The starting design is a nanobody set against a mostly helical patch of 8-oxo-dGTP diphosphatase from Bacillota. All structures and binding effects here are inferred by computation, not observed.

Target sequence: MKSSNKIVVALKGVIVNEGRVLIVQRAKEDKIGGGTWECVGGKIEFGEELESALLREIKEEVGLSVTVEKLLYATTFKTDPTRQVVILTYLCSSDSSNAILSKEHSSFKWATKEQLRLLLSPEIITDFEKNNVFSIEVLN

Starting nanobody: EVQLVESGGGLVQPGRSLTLSCAASGFTSGIYAMGWYRQAPGKQRELVAAIIGGRTYYADSVKGRFTISRDNAKNSIYLQMNSLRPEDTALYYCAAIPRDTDDLYWGQGTQVTVSS

Predicted starting complex, target first:
């Protein structure tokens, strides 16, 4: 059966505590992107408001209650010929660094700006550079 | 002991090519990411090119001119720099993150000078 084309919306948080960003590592056995580092977030569900969906995903994945500060950028790419992902990336702040991982991720790290540049995937690094994410005041 | 040793820097004229090498040793659990940073006088260090989890990254300023490659047997990366410009003049650093830690390791740097 042939699939119809699909657009999926995902939300990601650049979660900052004391000048460091929380990133998570996909489970190494995951067939899609196993072992890669990414920002915390996930897909929106039908009927959700954007910031509420992001807060839900952050709580589910790392157990943090954060403040959503502002939208940093939006980007899009295809994961295969029939599936497109739109990513909305928000600046978030957390008063706590006490993350508690869900089973979907193998590790987390509060990364410095320099660590982010070599831990995150090339696509994310490219988007961060293009949108001046590394230049935001809370990281410097 | 973990070491990153750069080589291949030098003085070249605009429009010419240069190849940098970085040999890694002491990474017993393997390397997650390796790449080249550069720092020109009075400027901040920037990531130029990297291999991260097996995928490549290039800064916009070098796309189409520079190519990063890796020789897994020698645990080395290379930066082929074509069509060099005076603004590519910098101290070029190799950097790496091991698979078993998220520590960032640096080489000593190799100077590239592009001048008439």
């Amino acid at each position: 059966m042939k699939s119809s084309n699909k657009i999926v919306v995902a939300l990601k948080g650049v979660i900052v505590n004391e000048g460091r960003v929380l990133i998570v590592q996909r489970a190494k056995e995951d067939k899609i992107g196993g072992g890669t580092w990414e920002c915390v977030g996930g897909k929106i569900e039908f009927g959700e408001e954007l910031e509420s969906a992001l807060l839900r995903e952050i709580k589910e994945e790392v157990g943090l209650s954060v403040t959503v500060e502002k939208l940093l950028y939006a980007t899009t790419f295809k994961t295969d010929p029939t599936r497109q992902v739109v990513i909305l990336t928000y600046l978030c702040s957390s008063d706590s660094s006490n993350a508690i991982l869900s089973k979907e991720h193998s590790s987390f790290k509060w990364a410095t700006k320099e660590q982010l540049r070599l831990l995150l995937s090339p696509e994310i690094i490219t988007d961060f550079e293009k949108n001046n994410v590394f230049s935001i005041e809370v990281l410097n | 002991e973990v070491q990153l040793v750069e080589s291949g820097g030098g003085l070249v004229q605009p429009g010419r090519s240069l190849t940098l090498s970085c040999a890694a040793s002491g990474f017993t659990s393997g390397i997650y990411a390796m790449g080249w940073y550069r720092q020109a006088p009075g400027k901040q260090r920037e990531l130029v090119a990297a291999i991260i989890g097996g995928r490549t990254y290039y800064a916009d300023s070098v796309k189409g001119r520079f190519t990063i490659s890796r020789d897994n047997a020698k645990n080395s990366i290379y930066l082929q720099m074509n069509s060099l410009r005076p603004e590519d003049t910098a101290l070029y650093y190799c950097a790496a993150i091991p698979r078993d830690t998220d520590d960032l390791y640096w080489g000593q740097g190799t100077q590239v000078t592009v001048s008439s």

Numbering runs sequentially along each chain, not by an antibody scheme. Target Leu118 and Leu119 lie at the centre, surrounded by binder Tyr32 and Ala33 (CDR1), Ile52 (CDR2), Ile97 (CDR3) and framework Tyr37. On one side, CDR2 meets the target helix beginning at Pro122. On the other, CDR3 reaches target Lys109, Glu114 and Gln115. Each round mutates the reference, the best design so far, and is compared with it.

## Round 1: I52T

Binder Ile52 rests against target Leu118. What happens with I52T?

The variant is a far poorer predicted binder, with no reliable placement on the target. Threonine is smaller and more polar, so it probably covers the leucine less well.

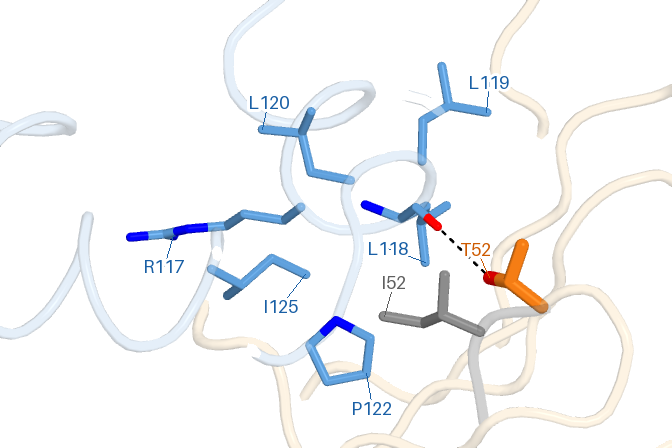
I52T near target Leu118, with the old side chain gray, the new one orange and target residues blue. These views use one predicted model apiece and draw its polar contacts as dashes; the text counts only contacts that most of the models share.

## Round 2: I52S and T56Y

What if I52S changes that Leu118 contact while T56Y replaces a CDR2 threonine that grazes target Pro122?

The pair is expected to reduce affinity sharply, and no dependable complex emerges. Lost hydrophobic contact is a plausible cause, but the two effects cannot be separated.

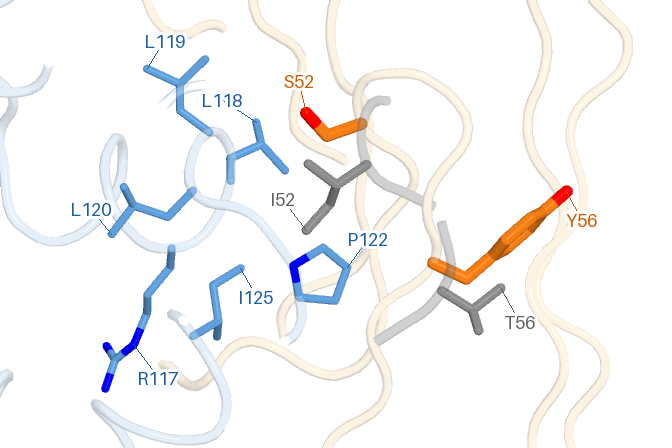
I52S and T56Y near target Leu118 and Pro122.

## Round 3: Y57F

In CDR2, Tyr57 lies against target Pro122, Ile125 and Thr126. How does removing its hydroxyl with Y57F play out?

This gives a much poorer predicted binder whose position is uncertain. The ring remains, suggesting that the polar tip matters.

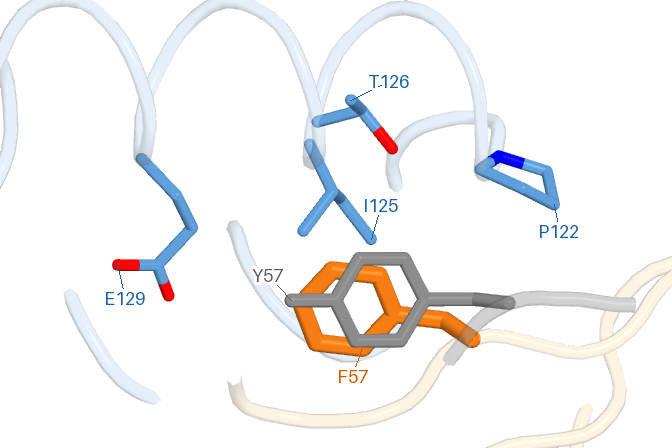
Y57F beside target Pro122, Ile125 and Thr126.

## Round 4: Y32M

Binder Tyr32 touches target Trp37 and Leu119 and hydrogen-bonds to the Leu119 backbone. What does Y32M do?

It is expected to reduce affinity greatly, leaving the binding mode unresolved. Flexible methionine presumably cannot stand in for a flat ring with a hydroxyl.

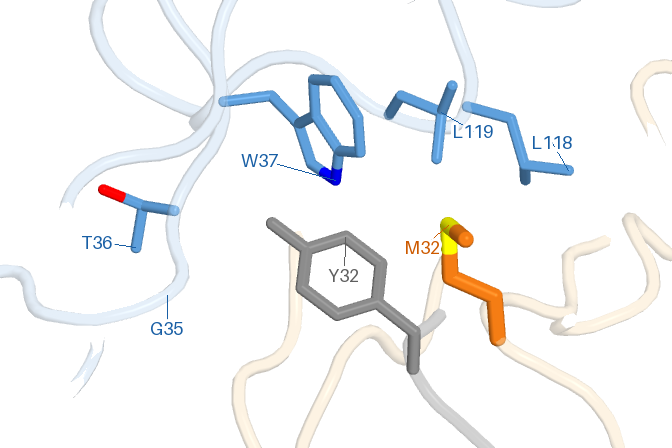
Y32M beside target Trp37 and Leu119.

## Round 5: Y57R

What follows when Y57R puts arginine where tyrosine meets target Pro122, Ile125 and Thr126?

The result is a far poorer predicted binder that cannot be placed with confidence. A charged, flexible chain probably suits this largely nonpolar surface badly.

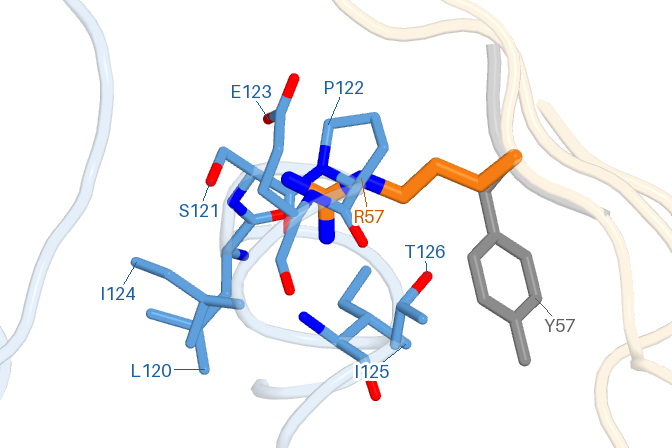
Y57R laid onto the earlier design's pose, near target Pro122, Ile125 and Thr126.

## Round 6: Y32I and A96M

Y32I replaces the ring against target Trp37 and Leu119, and A96M lengthens a CDR3 alanine that brushes target Leu118. How does the pair fare?

It is expected to reduce affinity steeply, and no trustworthy arrangement results. Losing the ring, adding bulk at position 96, or both could be responsible.

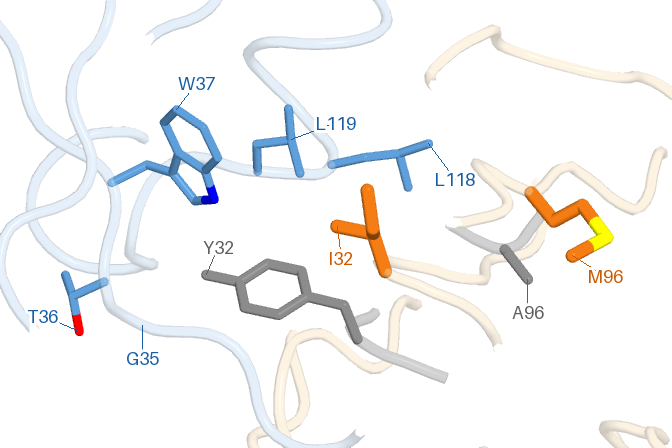
Y32I and A96M with target Trp37, Leu118 and Leu119.

## Round 7: I52L

I52L swaps the isoleucine on target Leu118 for its isomer. What is the effect?

Leucine makes a far poorer predicted binder, with no settled orientation. Taken with the threonine result, this suggests that the site needs isoleucine's shape as well as its hydrophobicity.

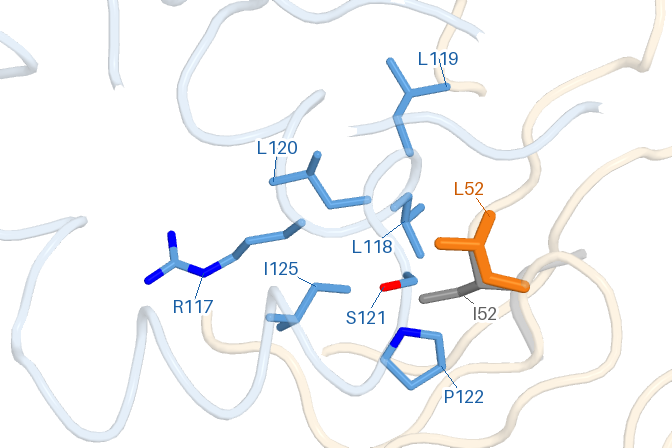
I52L laid onto the earlier design's pose, near target Leu118 and Pro122.

## Round 8: R55H and I97M

In CDR2, Arg55 touches target Pro122 and forms a salt bridge with Glu123, while binder Ile97 contacts both central leucines. What comes of R55H with I97M?

Together they are expected to reduce affinity severely, and the modelled complex is unreliable. Shorter, mostly neutral histidine may lose the salt bridge, and methionine may fit less snugly, but neither is tested alone.

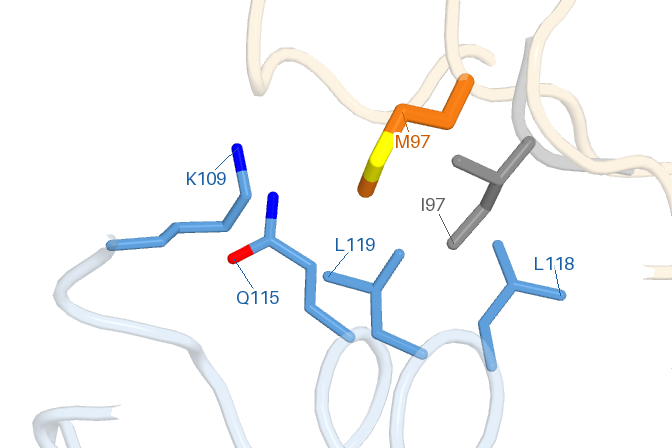
I97M near target Leu118 and Leu119.

## Round 9: D102P

In CDR3, Asp102 forms a salt bridge with target Lys109, and its backbone hydrogen-bonds to target Gln115. Where does D102P lead?

Predicted affinity is about unchanged, so the starting design remains the reference. Proline loses both polar bonds but touches target Trp37 and Leu119 as well as Lys109. The new packing seems to offset the loss.

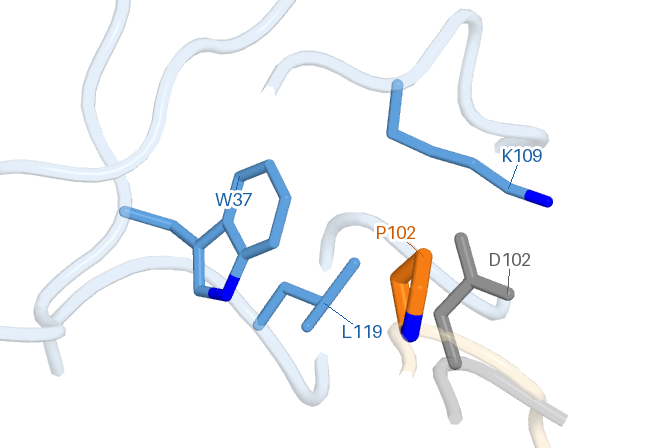
D102P among target Trp37, Lys109 and Leu119.

## Round 10: A96F

Binder Ala96 only skims target Leu118. What if A96F places a ring there?

The variant is a much poorer predicted binder, with no convincing fit to the target. The ring may crowd the base of CDR3.

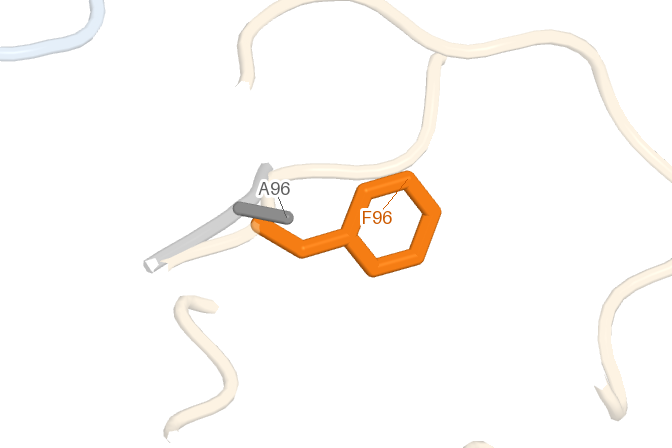
A96F, with no target residue close enough to be drawn.

## Round 11: D102T

How does D102T compare with the aspartate that bonds to target Lys109 and Gln115?

It is expected to enhance affinity greatly, and the variant becomes the reference. Threonine touches target Trp37, Lys109 and Leu119, hydrogen-bonds to Lys109 and keeps the backbone bond to Gln115. It appears to combine proline's packing with polar bonds that proline cannot make.

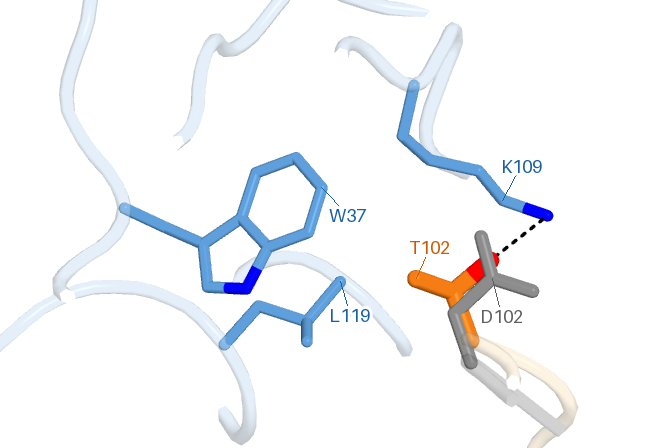
D102T among target Trp37, Lys109 and Leu119.

## Round 12: G35T

Binder Gly35, in CDR1, has no lasting contact with the target. What happens when G35T adds a side chain?

This yields a far poorer predicted binder, without a well-defined pose. Contacts do not explain it, though threonine may lack room.

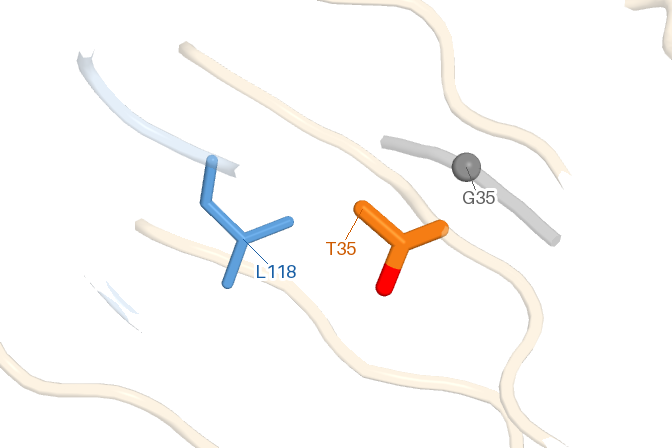
G35T near target Leu118.

## Round 13: L104P

In the reference, CDR3's Leu104 leans on target Glu114 and Gln115. What does L104P bring?

It is expected to reduce affinity sharply, and the nanobody's placement becomes doubtful. Proline offers less reach and may distort the loop.

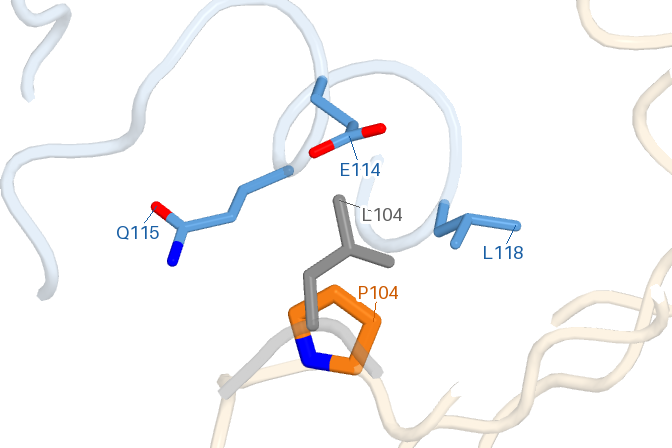
L104P near target Glu114, Gln115 and Leu118.

## Round 14: A33S

Binder Ala33 sits against target Leu118. How does adding a hydroxyl with A33S turn out?

The variant is a better predicted binder and takes over as the reference. Serine keeps the contact and adds a hydrogen bond to the Leu118 backbone, which likely explains the gain.

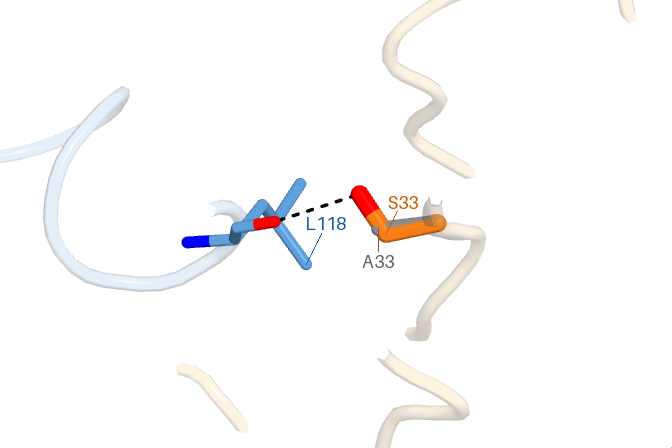
A33S beside target Leu118.

## Round 15: Y57F again

Binder Tyr57 still meets target Pro122, Ile125 and Thr126. What does Y57F do with D102T and A33S in place?

It is expected to reduce affinity, though less drastically than before. Phenylalanine stays against Pro122 and Ile125 but loses Thr126, again suggesting a role for the hydroxyl. The added contacts elsewhere may cushion the loss.

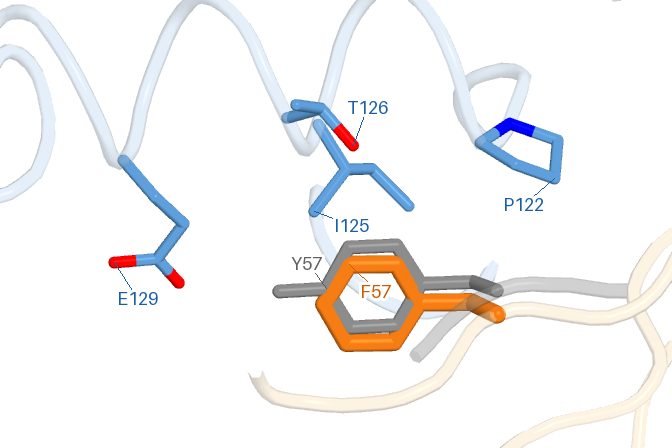
Y57F beside target Pro122, Ile125 and Thr126.

## Round 16: G53N and D103E

Gly53 in CDR2 has no consistent target contact, and Asp103 in CDR3 just reaches target Gln115. What results from G53N with D103E?

The pair is expected to enhance affinity and is carried forward. Asn53 lightly brushes target Gly35 and Thr36, Glu103 makes no persistent contact, and binder Thr102 loses its backbone bond to Gln115. These contacts do not explain the gain, and neither mutation can be credited alone.

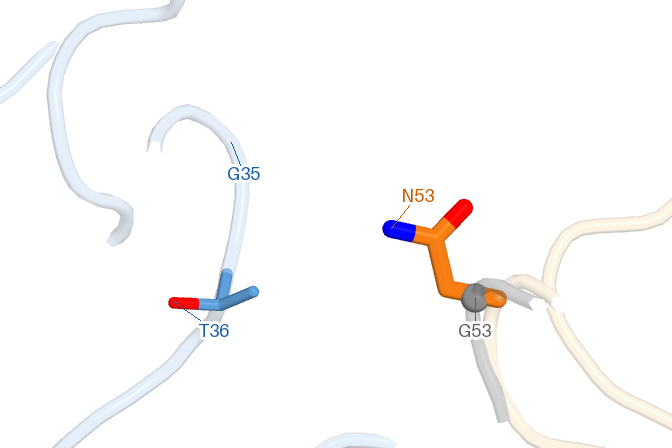
G53N near target Gly35 and Thr36.

## What this target wants

The best design overall carries A33S, G53N, D102T and D103E. It is a far better predicted binder than the start, with a confidently modelled interface.

Final sequence: EVQLVESGGGLVQPGRSLTLSCAASGFTSGIYSMGWYRQAPGKQRELVAAIINGRTYYADSVKGRFTISRDNAKNSIYLQMNSLRPEDTALYYCAAIPRDTTELYWGQGTQVTVSS

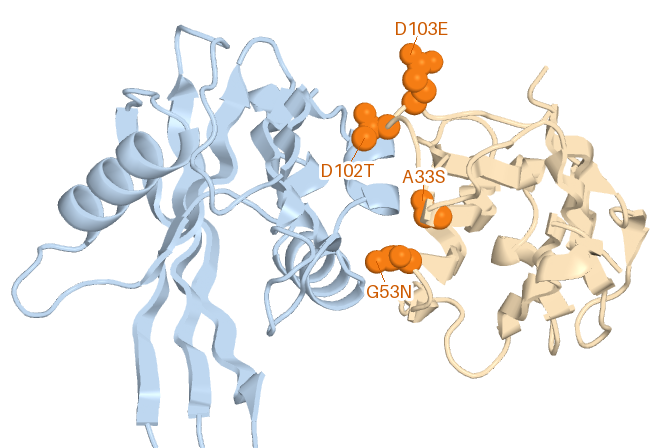
The whole final complex, with the target pale blue, the binder pale orange and side chains that differ from the start as orange spheres.

The predictions favor close hydrophobic packing around target Leu118 and Leu119, supplied by binder Tyr32, Ile52 and Ile97 and by the untested framework residues Tyr37 and Leu47. On the flanks, they favor keeping binder Tyr57 against target Pro122 and Ile125, and binder Leu104 against target Glu114 and Gln115. Binder Arg55 pairs with target Glu123, although its contribution is not separated from that of Ile97.

Small hydroxyl side chains are favored where they can both pack and hydrogen-bond: binder Ser33 with the target's Leu118 backbone, and binder Thr102 with target Lys109. The predictions argue against replacing Tyr32 or Tyr57, reshaping Ile52, adding bulk at binder positions 35 or 96, and putting proline at 104.